# An antibody Fv against archaeal ribonuclease P protein component 1

The binder covered a patch of strands and adjoining loops on archaeal ribonuclease P protein component 1, where acidic and basic side chains lay alongside a hydrophobic cluster of phenylalanine and valines. All structures and binding effects described here are presumably fair guesses by a structure prediction model, and none was measured.

Target sequence: MITPHNILRHELIGLKVEIVSSPNKSLVGIKGRVVDETRNMLFIETEKKVVKIPKALAVFLFHLDNCKVKVDGRLLIGRPEERLKKKIKPLYPY

Starting Fv: VH: QVQLQESGPGLVKPSETLSLTCTVSGGSLRGYYWSWVRQPPGKGLEWIGYIDYSGYTNYNPSLKSRLTISVDMSKSQFSLTLSSATAADTAVYYCARLGFRRYAYYIDYWGQGTLVTVSS VL: DIVMTQSPLSLPVTPGEPASISCRSSQSLVNDVVESALAWYLQKPGQSPQLLIYLASNRFSGVPDRFSGSGSGTDFTLKISRVEAEDVGVYYCMQSLERPFTFGQGTRLEIK

Predicted starting complex, target first:
Amino acid sequence: MITPHNILRHELIGLKVEIVSSPNKSLVGIKGRVVDETRNMLFIETEKKVVKIPKALAVFLFHLDNCKVKVDGRLLIGRPEERLKKKIKPLYPY
Amino acid sequence: QVQLQESGPGLVKPSETLSLTCTVSGGSLRGYYWSWVRQPPGKGLEWIGYIDYSGYTNYNPSLKSRLTISVDMSKSQFSLTLSSATAADTAVYYCARLGFRRYAYYIDYWGQGTLVTVSS
Amino acid sequence: DIVMTQSPLSLPVTPGEPASISCRSSQSLVNDVVESALAWYLQKPGQSPQLLIYLASNRFSGVPDRFSGSGSGTDFTLKISRVEAEDVGVYYCMQSLERPFTFGQGTRLEIK
Repeated sequence: MITPHNILRHELIGLKVEIVSSPNKSLVGIKGRVVDETRNMLFIETEKKVVKIPKALAVFLFHLDNCKVKVDGRLLIGRPEERLKKKIKPLYPY
Repeated sequence: QVQLQESGPGLVKPSETLSLTCTVSGGSLRGYYWSWVRQPPGKGLEWIGYIDYSGYTNYNPSLKSRLTISVDMSKSQFSLTLSSATAADTAVYYCARLGFRRYAYYIDYWGQGTLVTVSS
Repeated sequence: DIVMTQSPLSLPVTPGEPASISCRSSQSLVNDVVESALAWYLQKPGQSPQLLIYLASNRFSGVPDRFSGSGSGTDFTLKISRVEAEDVGVYYCMQSLERPFTFGQGTRLEIK
């Protein structure tokens, strides 16, 4: 089950997604479904075609079952198996 | 081996709804798009739309306002309805599976096809 | 919509001789994601279509090696090195770069 807590370590293929922010304004508003990913790229199937988006150039809004989550694409660098292997430091002090 | 079989009425009256079902055997509905394609008698092929196991659809804009594609995972079936049928909808209807490789789609398996005639 | 144009529309051939079918798209079927979003199908008399070639040049499983596809961008060719009687039917190209997916109008191959 994918959640806002685990999305950074989860496989992204199949998720509904929208680009909500980017330094490249032509990317904003692209929406569709993730069909593949590599270390640096997200492949999104839009209504018309598949587009290749650099993860680092976009903030993505992923649609989960009961919520939406914004993710800075720089946090998604790496393939799913690489992200699973990383030690995740909590954002909270403890 | 995947097999696809169309079923439904072969005769539809004008203004009524055309309805077809495709039964998939020999494989899972997961991991593929499932498509409808039609061919008017003596003419070429027209892509209608597709659906996946989760209900995600994409429709040919020329038909979108009248078209619904649905899926029933428990019966391993997907279905087509086309409302307000006219004589222009007379065609052989094929169900089909879309293969996907290197970001391109192609139809790797076709059903046998079923003729639907729209006539008074 | 991407328009697919085939030529010739009718192709009579002598058995054993080569045949060539052209397909032209109204815009390129190559971009930064997809190398060639073109497939070829054969519809034999009285049958449903069957896949011959995908990605412009890849033969589908079970397709004889006398069938070959080539081309890129907007111009594509299907070749049959030596036509056999079982090759008669209508050949269609199809693009899958963009929705709606679209087919060429068909090329009828016949034995003369």

Numbering is sequential along each chain rather than by an antibody scheme. Binder residues carry VH or VL, and all others belong to the target.

In the starting model, VH Tyr33, VH Tyr105 and VL Arg99 converged on Glu45. VH Asp52 paired with Arg33, and VH Lys64 with Glu47. VH Tyr103 hydrogen-bonded to Asp36 and rested on Phe43, while VL Val33 lay against Phe43, Val50, Val51 and Lys52. Each variant was compared with the reference, the best design up to that point.

## CDR-H2 and CDR-L1

Variant 1, VH Tyr56Trp + VL Val30Thr + VL Asn31Asp + VL Asp32Glu, was expected to be a stronger binder and became the reference. In CDR-H2, tyrosine had lain against Arg33 alone, whereas the broader indole also covered Lys16 and Gly32. In CDR-L1, VL Asp31 formed a new salt bridge with Lys49, VL Glu32 lost the backbone hydrogen bond to Lys52, and VL Thr30 stayed off the target. VH Tyr50 also gained a hydrogen bond to Glu45. No single swap could be credited.

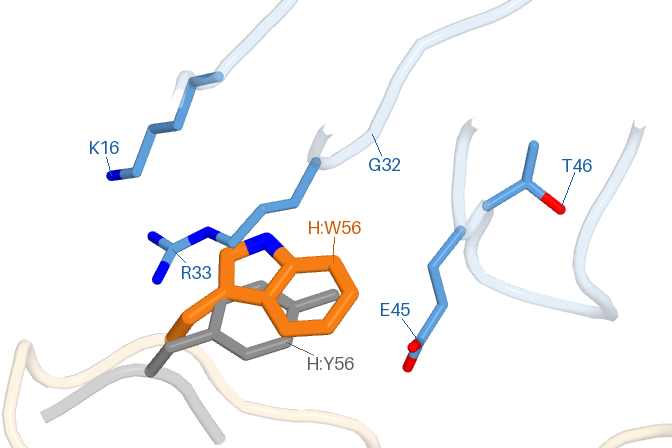
VH Tyr56Trp near Lys16, Gly32 and Arg33, with the old side chain gray, the new one orange and target residues blue. Only one of the repeated predictions is pictured each time, with dashes for its possible hydrogen bonds; a bond that most other predictions lack is treated as absent in the text.

Variant 2, the reversion VH Trp56Tyr, came out about level in the prediction, so tryptophan stayed. Contact shrank back to Arg33, and VH Tyr50 released Glu45. The indole's extra coverage apparently counted for little by itself.

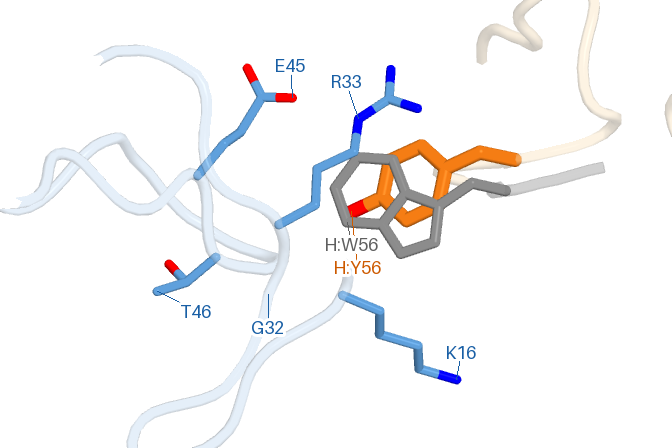
VH Trp56Tyr beside Lys16, Gly32, Arg33 and Glu45.

## CDR-H3

With variant 3, VH Gly99Lys + VH Arg101Glu, the modelled interface improved, and both swaps were carried forward. Neither position held the target before or after. However, the intervening VH Phe100 settled onto Val35 and VH Trp56 gained a hydrogen bond to Glu45, while VH Tyr105 lost its packing there. Replacing a flexible glycine and rearranging charges may have repositioned the loop.

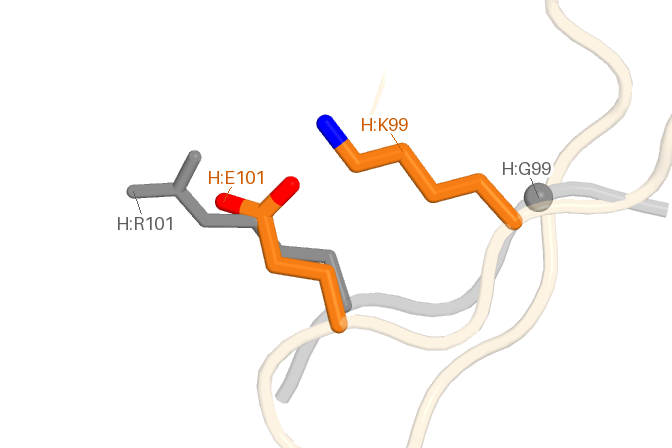
VH Gly99Lys + VH Arg101Glu, with no target residue near enough to be drawn.

## Polar contacts of CDR-L1 and CDR-H1

Variant 4, VL Asp31Asn + VL Glu32Asp, was roughly equal by the score and was not adopted. The salt bridge to Lys49 disappeared, while VL Asp32 recovered the backbone hydrogen bond to Lys52. Either these changes offset each other or neither mattered much.

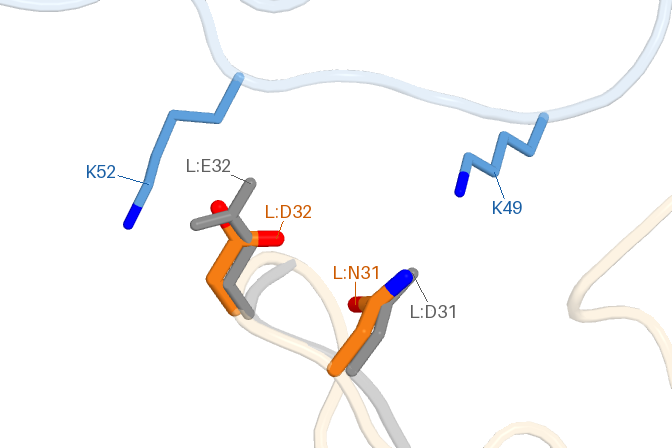
VL Asp31Asn + VL Glu32Asp beside Lys49 and Lys52.

Variant 5, VH Tyr33Arg in CDR-H1, left predicted binding about the same, and the reference stood. Tyrosine had hydrogen-bonded to Arg33 and Glu45 and leaned on the latter. Arginine substituted a salt bridge to Glu45, and VH Ser54 picked up Arg33. Either side chain seemed an adequate partner for the carboxylate.

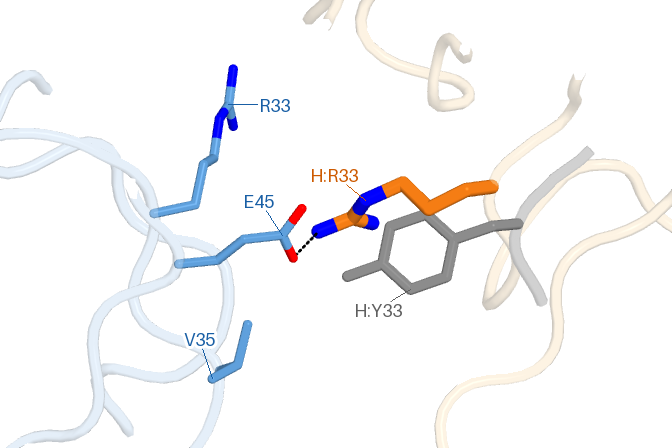
VH Tyr33Arg among the target's Arg33, Val35 and Glu45.

Variant 6, VL Glu32Gln, made no appreciable difference to the prediction and was set aside. Side-by-side contact with Lys52 gave way to a hydrogen bond from the binder's backbone, suggesting that this position needed no negative charge.

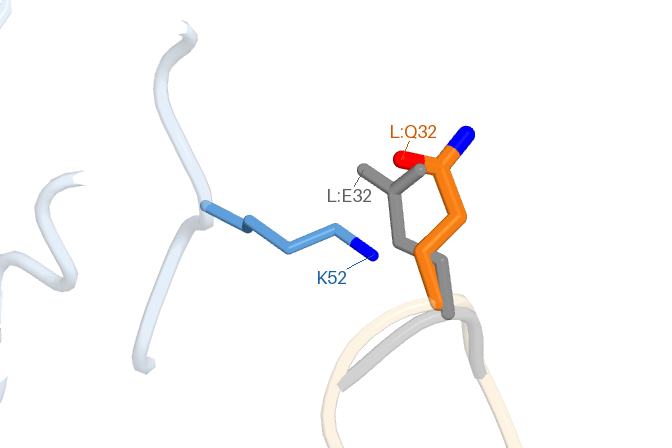
VL Glu32Gln next to Lys52.

## CDR-L3 and the aromatic residues of VH

Variant 7, VH Trp56Tyr + VL Phe101Trp, came out behind in the prediction. VH Tyr56 kept only Arg33, and VH Tyr33 lost hold of Glu45. VL position 101, in CDR-L3, had no steady contact with either ring. Since the VH swap had been neutral in an earlier reference, added bulk in CDR-L3 was the likelier cause.

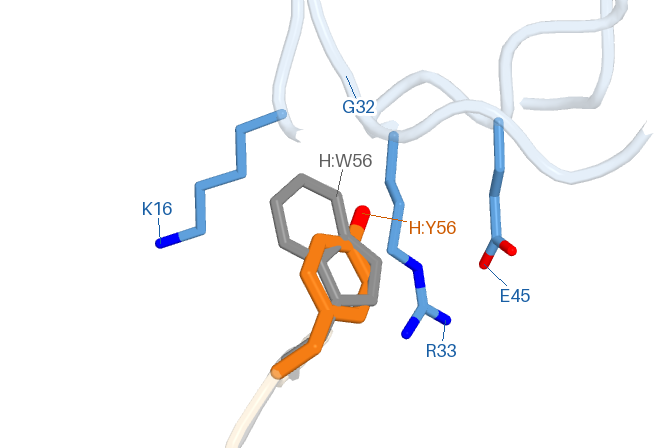
VH Trp56Tyr near Lys16, Gly32, Arg33 and Glu45.

Variant 8, VH Tyr50Phe + VH Ser54Val + VH Tyr103Leu + VL Arg99Gln, was expected to be a far weaker binder. The model could not place it reliably, so its contacts were unknown. The swaps removed hydroxyls that had bonded to Glu45 and Asp36, along with the CDR-L3 charge paired with Glu45. VH Ser54 had only grazed Arg33. Losing several partners of the acidic residues plausibly explained the drop.

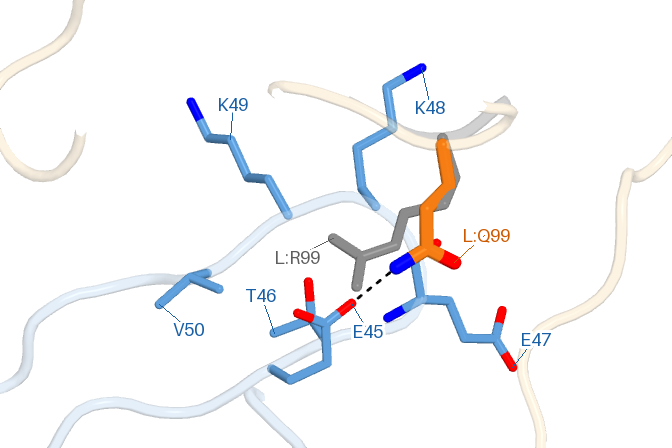
VL Arg99Gln beside the target stretch from Glu45 to Val50.

Variant 9, VH Tyr50His + VH Asn58Gly + VH Tyr103Asn + VL Leu97Ala, was far inferior by the score. The CDR-H2 swaps lost hydrogen bonds to Glu45 and the Glu47 backbone. VH Asn103 touched Val50 instead of Asp36 and Phe43, presumably being too short to replace tyrosine. VL position 97 remained marginal, and the salt bridge from VL Asp31 to Lys49 also broke.

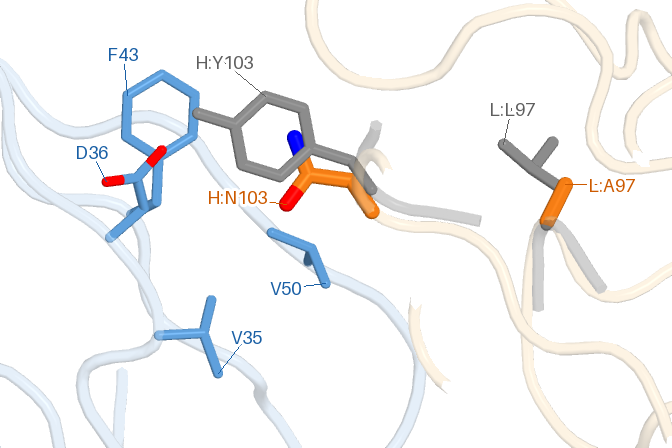
VH Tyr103Asn + VL Leu97Ala with Val35, Asp36, Phe43 and Val50.

Variant 10, VH Trp56Lys + VH Tyr105Asn + VL Val33Arg + VL Arg99Ser, fell far behind in the prediction. No trustworthy binding geometry emerged. Every swapped residue had touched the target: VH Tyr105 and VL Arg99 at Glu45, VH Trp56 near Lys16 and Arg33, and VL Val33 on the hydrophobic cluster by Lys52. The last two sites probably suited a positive charge poorly, although no effect was isolated.

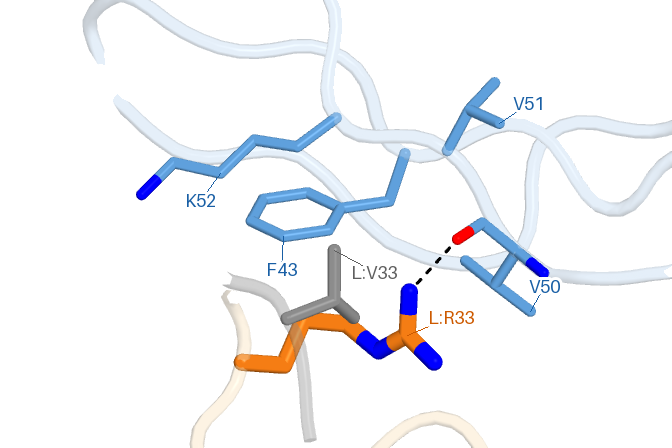
VL Val33Arg with Phe43, Val50, Val51 and Lys52.

Variant 11, VL Phe101Leu, was superior by the score and became the reference. Like phenylalanine, leucine made no steady target contact. Nearby VL Arg99, however, traded its Glu45 salt bridge for hydrogen bonds to the backbone of Thr46 and Glu47. Taken with the tryptophan in variant 7, this suggested that a smaller side chain let CDR-L3 sit better against the target loop.

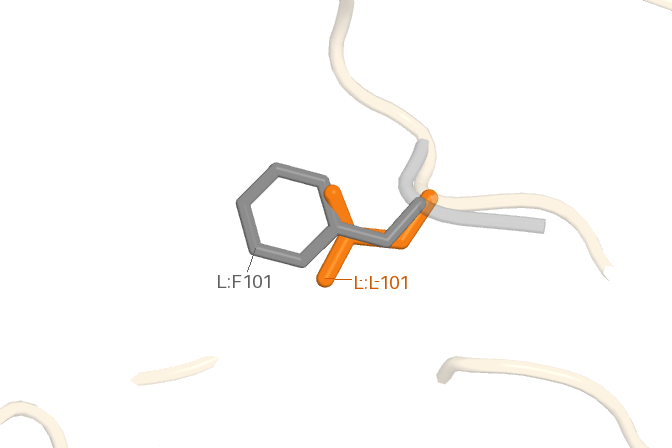
VL Phe101Leu, with no target residue close enough to appear.

## Around Glu45 and the hydrophobic cluster

In variant 12, VH Tyr33Leu + VH Trp56Tyr + VH Asn58Val + VL Glu98Leu, the modelled interface deteriorated sharply. VH Leu33 only brushed Arg33 and Glu45, VH Val58 touched Glu47 without the hydrogen bond, and VL Leu98 could not retain a salt bridge to Lys48. VH Tyr56 lost Lys16 but bonded to the Glu45 backbone. Nonpolar side chains appeared to be poor substitutes on this charged surface.

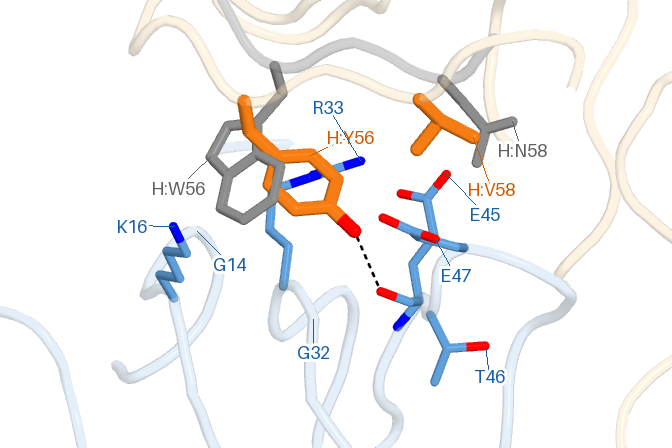
VH Trp56Tyr + VH Asn58Val near Lys16, Arg33, Glu45 and Glu47.

Variant 13, VH Trp56Tyr + VH Glu101Arg + VH Tyr105Leu + VL Val34Ile, was expected to be a weaker binder. VH Leu105 could not hydrogen-bond to Glu45, and VH Tyr56 lay on Arg33 and Glu45 instead of reaching Lys16 and Gly32. The other swapped positions stayed off the target, while VL Arg99 returned from the loop backbone to Glu45. The missing hydroxyl was one possible cause.

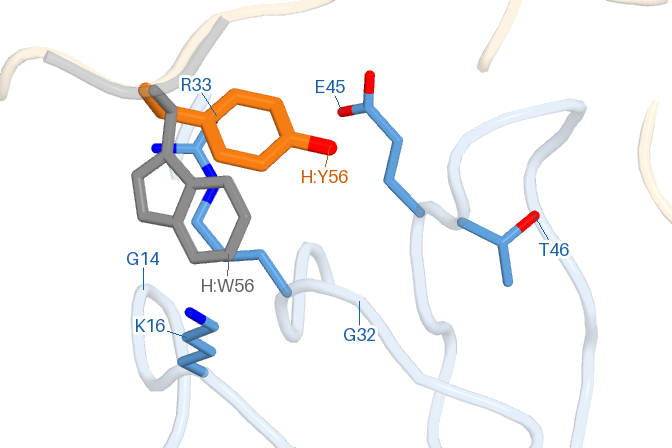
VH Trp56Tyr with Lys16, Gly32, Arg33, Glu45 and Thr46.

Variant 14, VH Phe100Leu + VH Tyr105Asp in CDR-H3, ranked far below the reference in the prediction. Leucine lost the ring's contact with Val35 and Val50. Aspartate lost the bond to Glu45 and may have been repelled by it. VL Arg99 again left the backbone of Thr46 and Glu47.

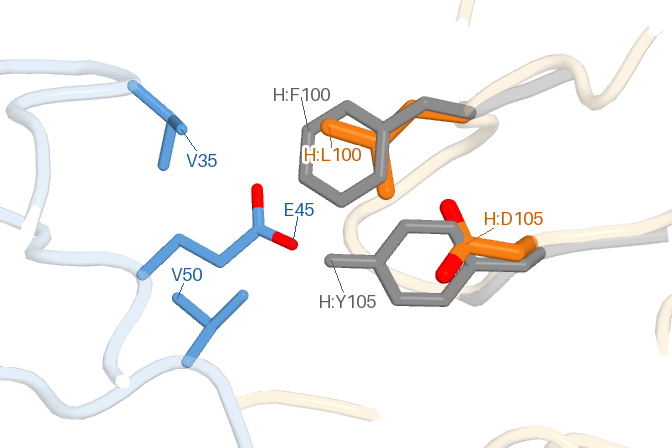
VH Phe100Leu + VH Tyr105Asp near Val35, Glu45 and Val50.

Variant 15, VH Tyr105Ser alone, was inferior by the score. Serine kept a hydroxyl yet made no steady contact, and VL Glu98 lost its salt bridge to Lys48. Tyrosine's value probably lay in carrying its hydroxyl far enough to meet Glu45, consistent with the leucine and aspartate results.

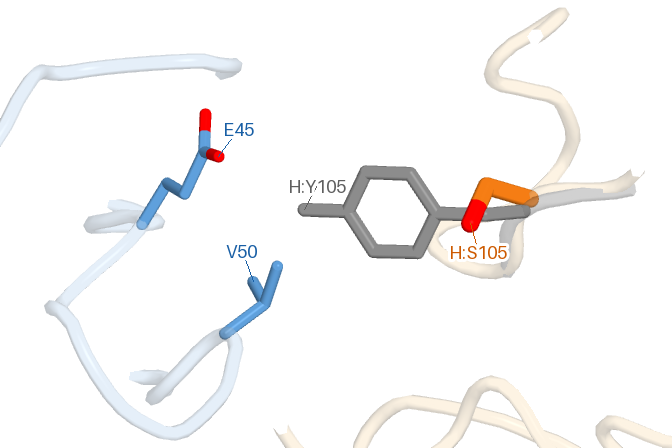
VH Tyr105Ser near Glu45 and Val50.

Variant 16, VH Trp56Tyr + VH Glu101Arg + VL Val33Phe + VL Glu35Asp, was predicted to bind much more weakly. VL Phe33 retained only Lys52, losing Phe43, Val50 and Val51, and VL Glu32 slipped off Lys52. VH Tyr56 kept Arg33 and bonded to the Glu45 backbone, while the remaining swaps lay off the target. The ring was perhaps too large for valine's niche, though it was never tested alone.

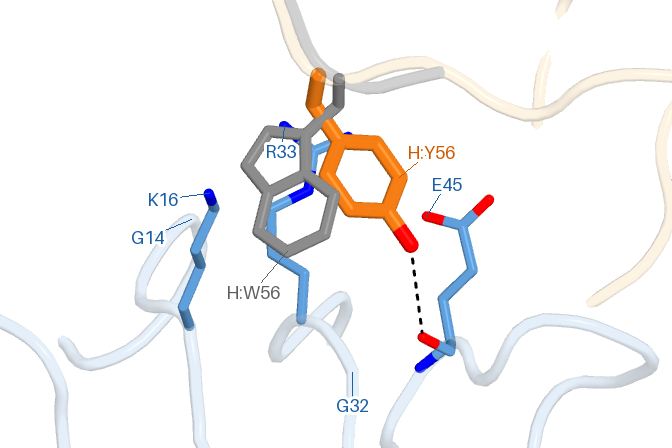
VH Trp56Tyr beside Lys16, Gly32, Arg33 and Glu45.

## The overall best design

Variant 11 was the best design and was expected to be a far stronger binder than the start, with a confidently modelled interface. It carried VH Tyr56Trp + VH Gly99Lys + VH Arg101Glu + VL Val30Thr + VL Asn31Asp + VL Asp32Glu + VL Phe101Leu.

Final Fv: VH: QVQLQESGPGLVKPSETLSLTCTVSGGSLRGYYWSWVRQPPGKGLEWIGYIDYSGWTNYNPSLKSRLTISVDMSKSQFSLTLSSATAADTAVYYCARLKFERYAYYIDYWGQGTLVTVSS VL: DIVMTQSPLSLPVTPGEPASISCRSSQSLTDEVVESALAWYLQKPGQSPQLLIYLASNRFSGVPDRFSGSGSGTDFTLKISRVEAEDVGVYYCMQSLERPLTFGQGTRLEIK

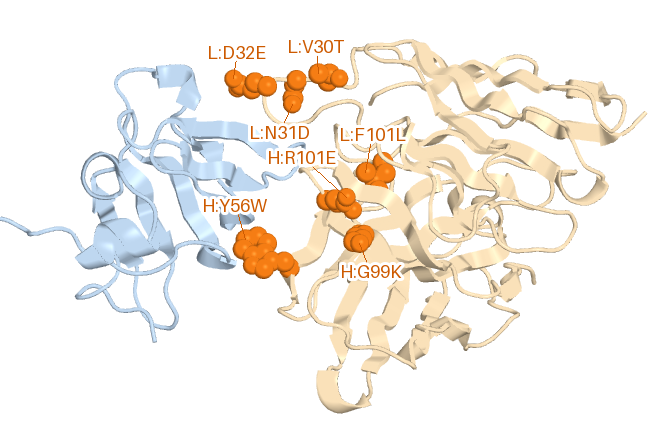
The final complex, with the target pale blue, the binder pale orange and side chains that differ from the start as orange spheres.

## What the target wants from a binder

The predictions favored long hydrogen-bond donors around Glu45: tyrosine at VH 50 and VH 105, and tyrosine or arginine at VH 33. VH 105 had the most direct support. Polar partners also lined the neighbouring loop, with VH Asn58 and VL Arg99 on its backbone, VH Lys64 at Glu47 and VL Glu98 at Lys48.

On the hydrophobic cluster, the favored designs had compact VL Val33 and aromatic VH Phe100 and VH Tyr103, the last also bonding to Asp36. This evidence came from combined swaps only. Near Arg33, which VH Asp52 paired with, either tryptophan or tyrosine served at VH 56, and VL 31 and VL 32 tolerated similar polar residues.

Away from direct contact, the predictions favored leucine over an aromatic ring at VL 101, and VH Lys99 together with VH Glu101. They argued against shortening VH Tyr105, stripping several polar partners at once, and probably placing a bulky or positive side chain at VL 33.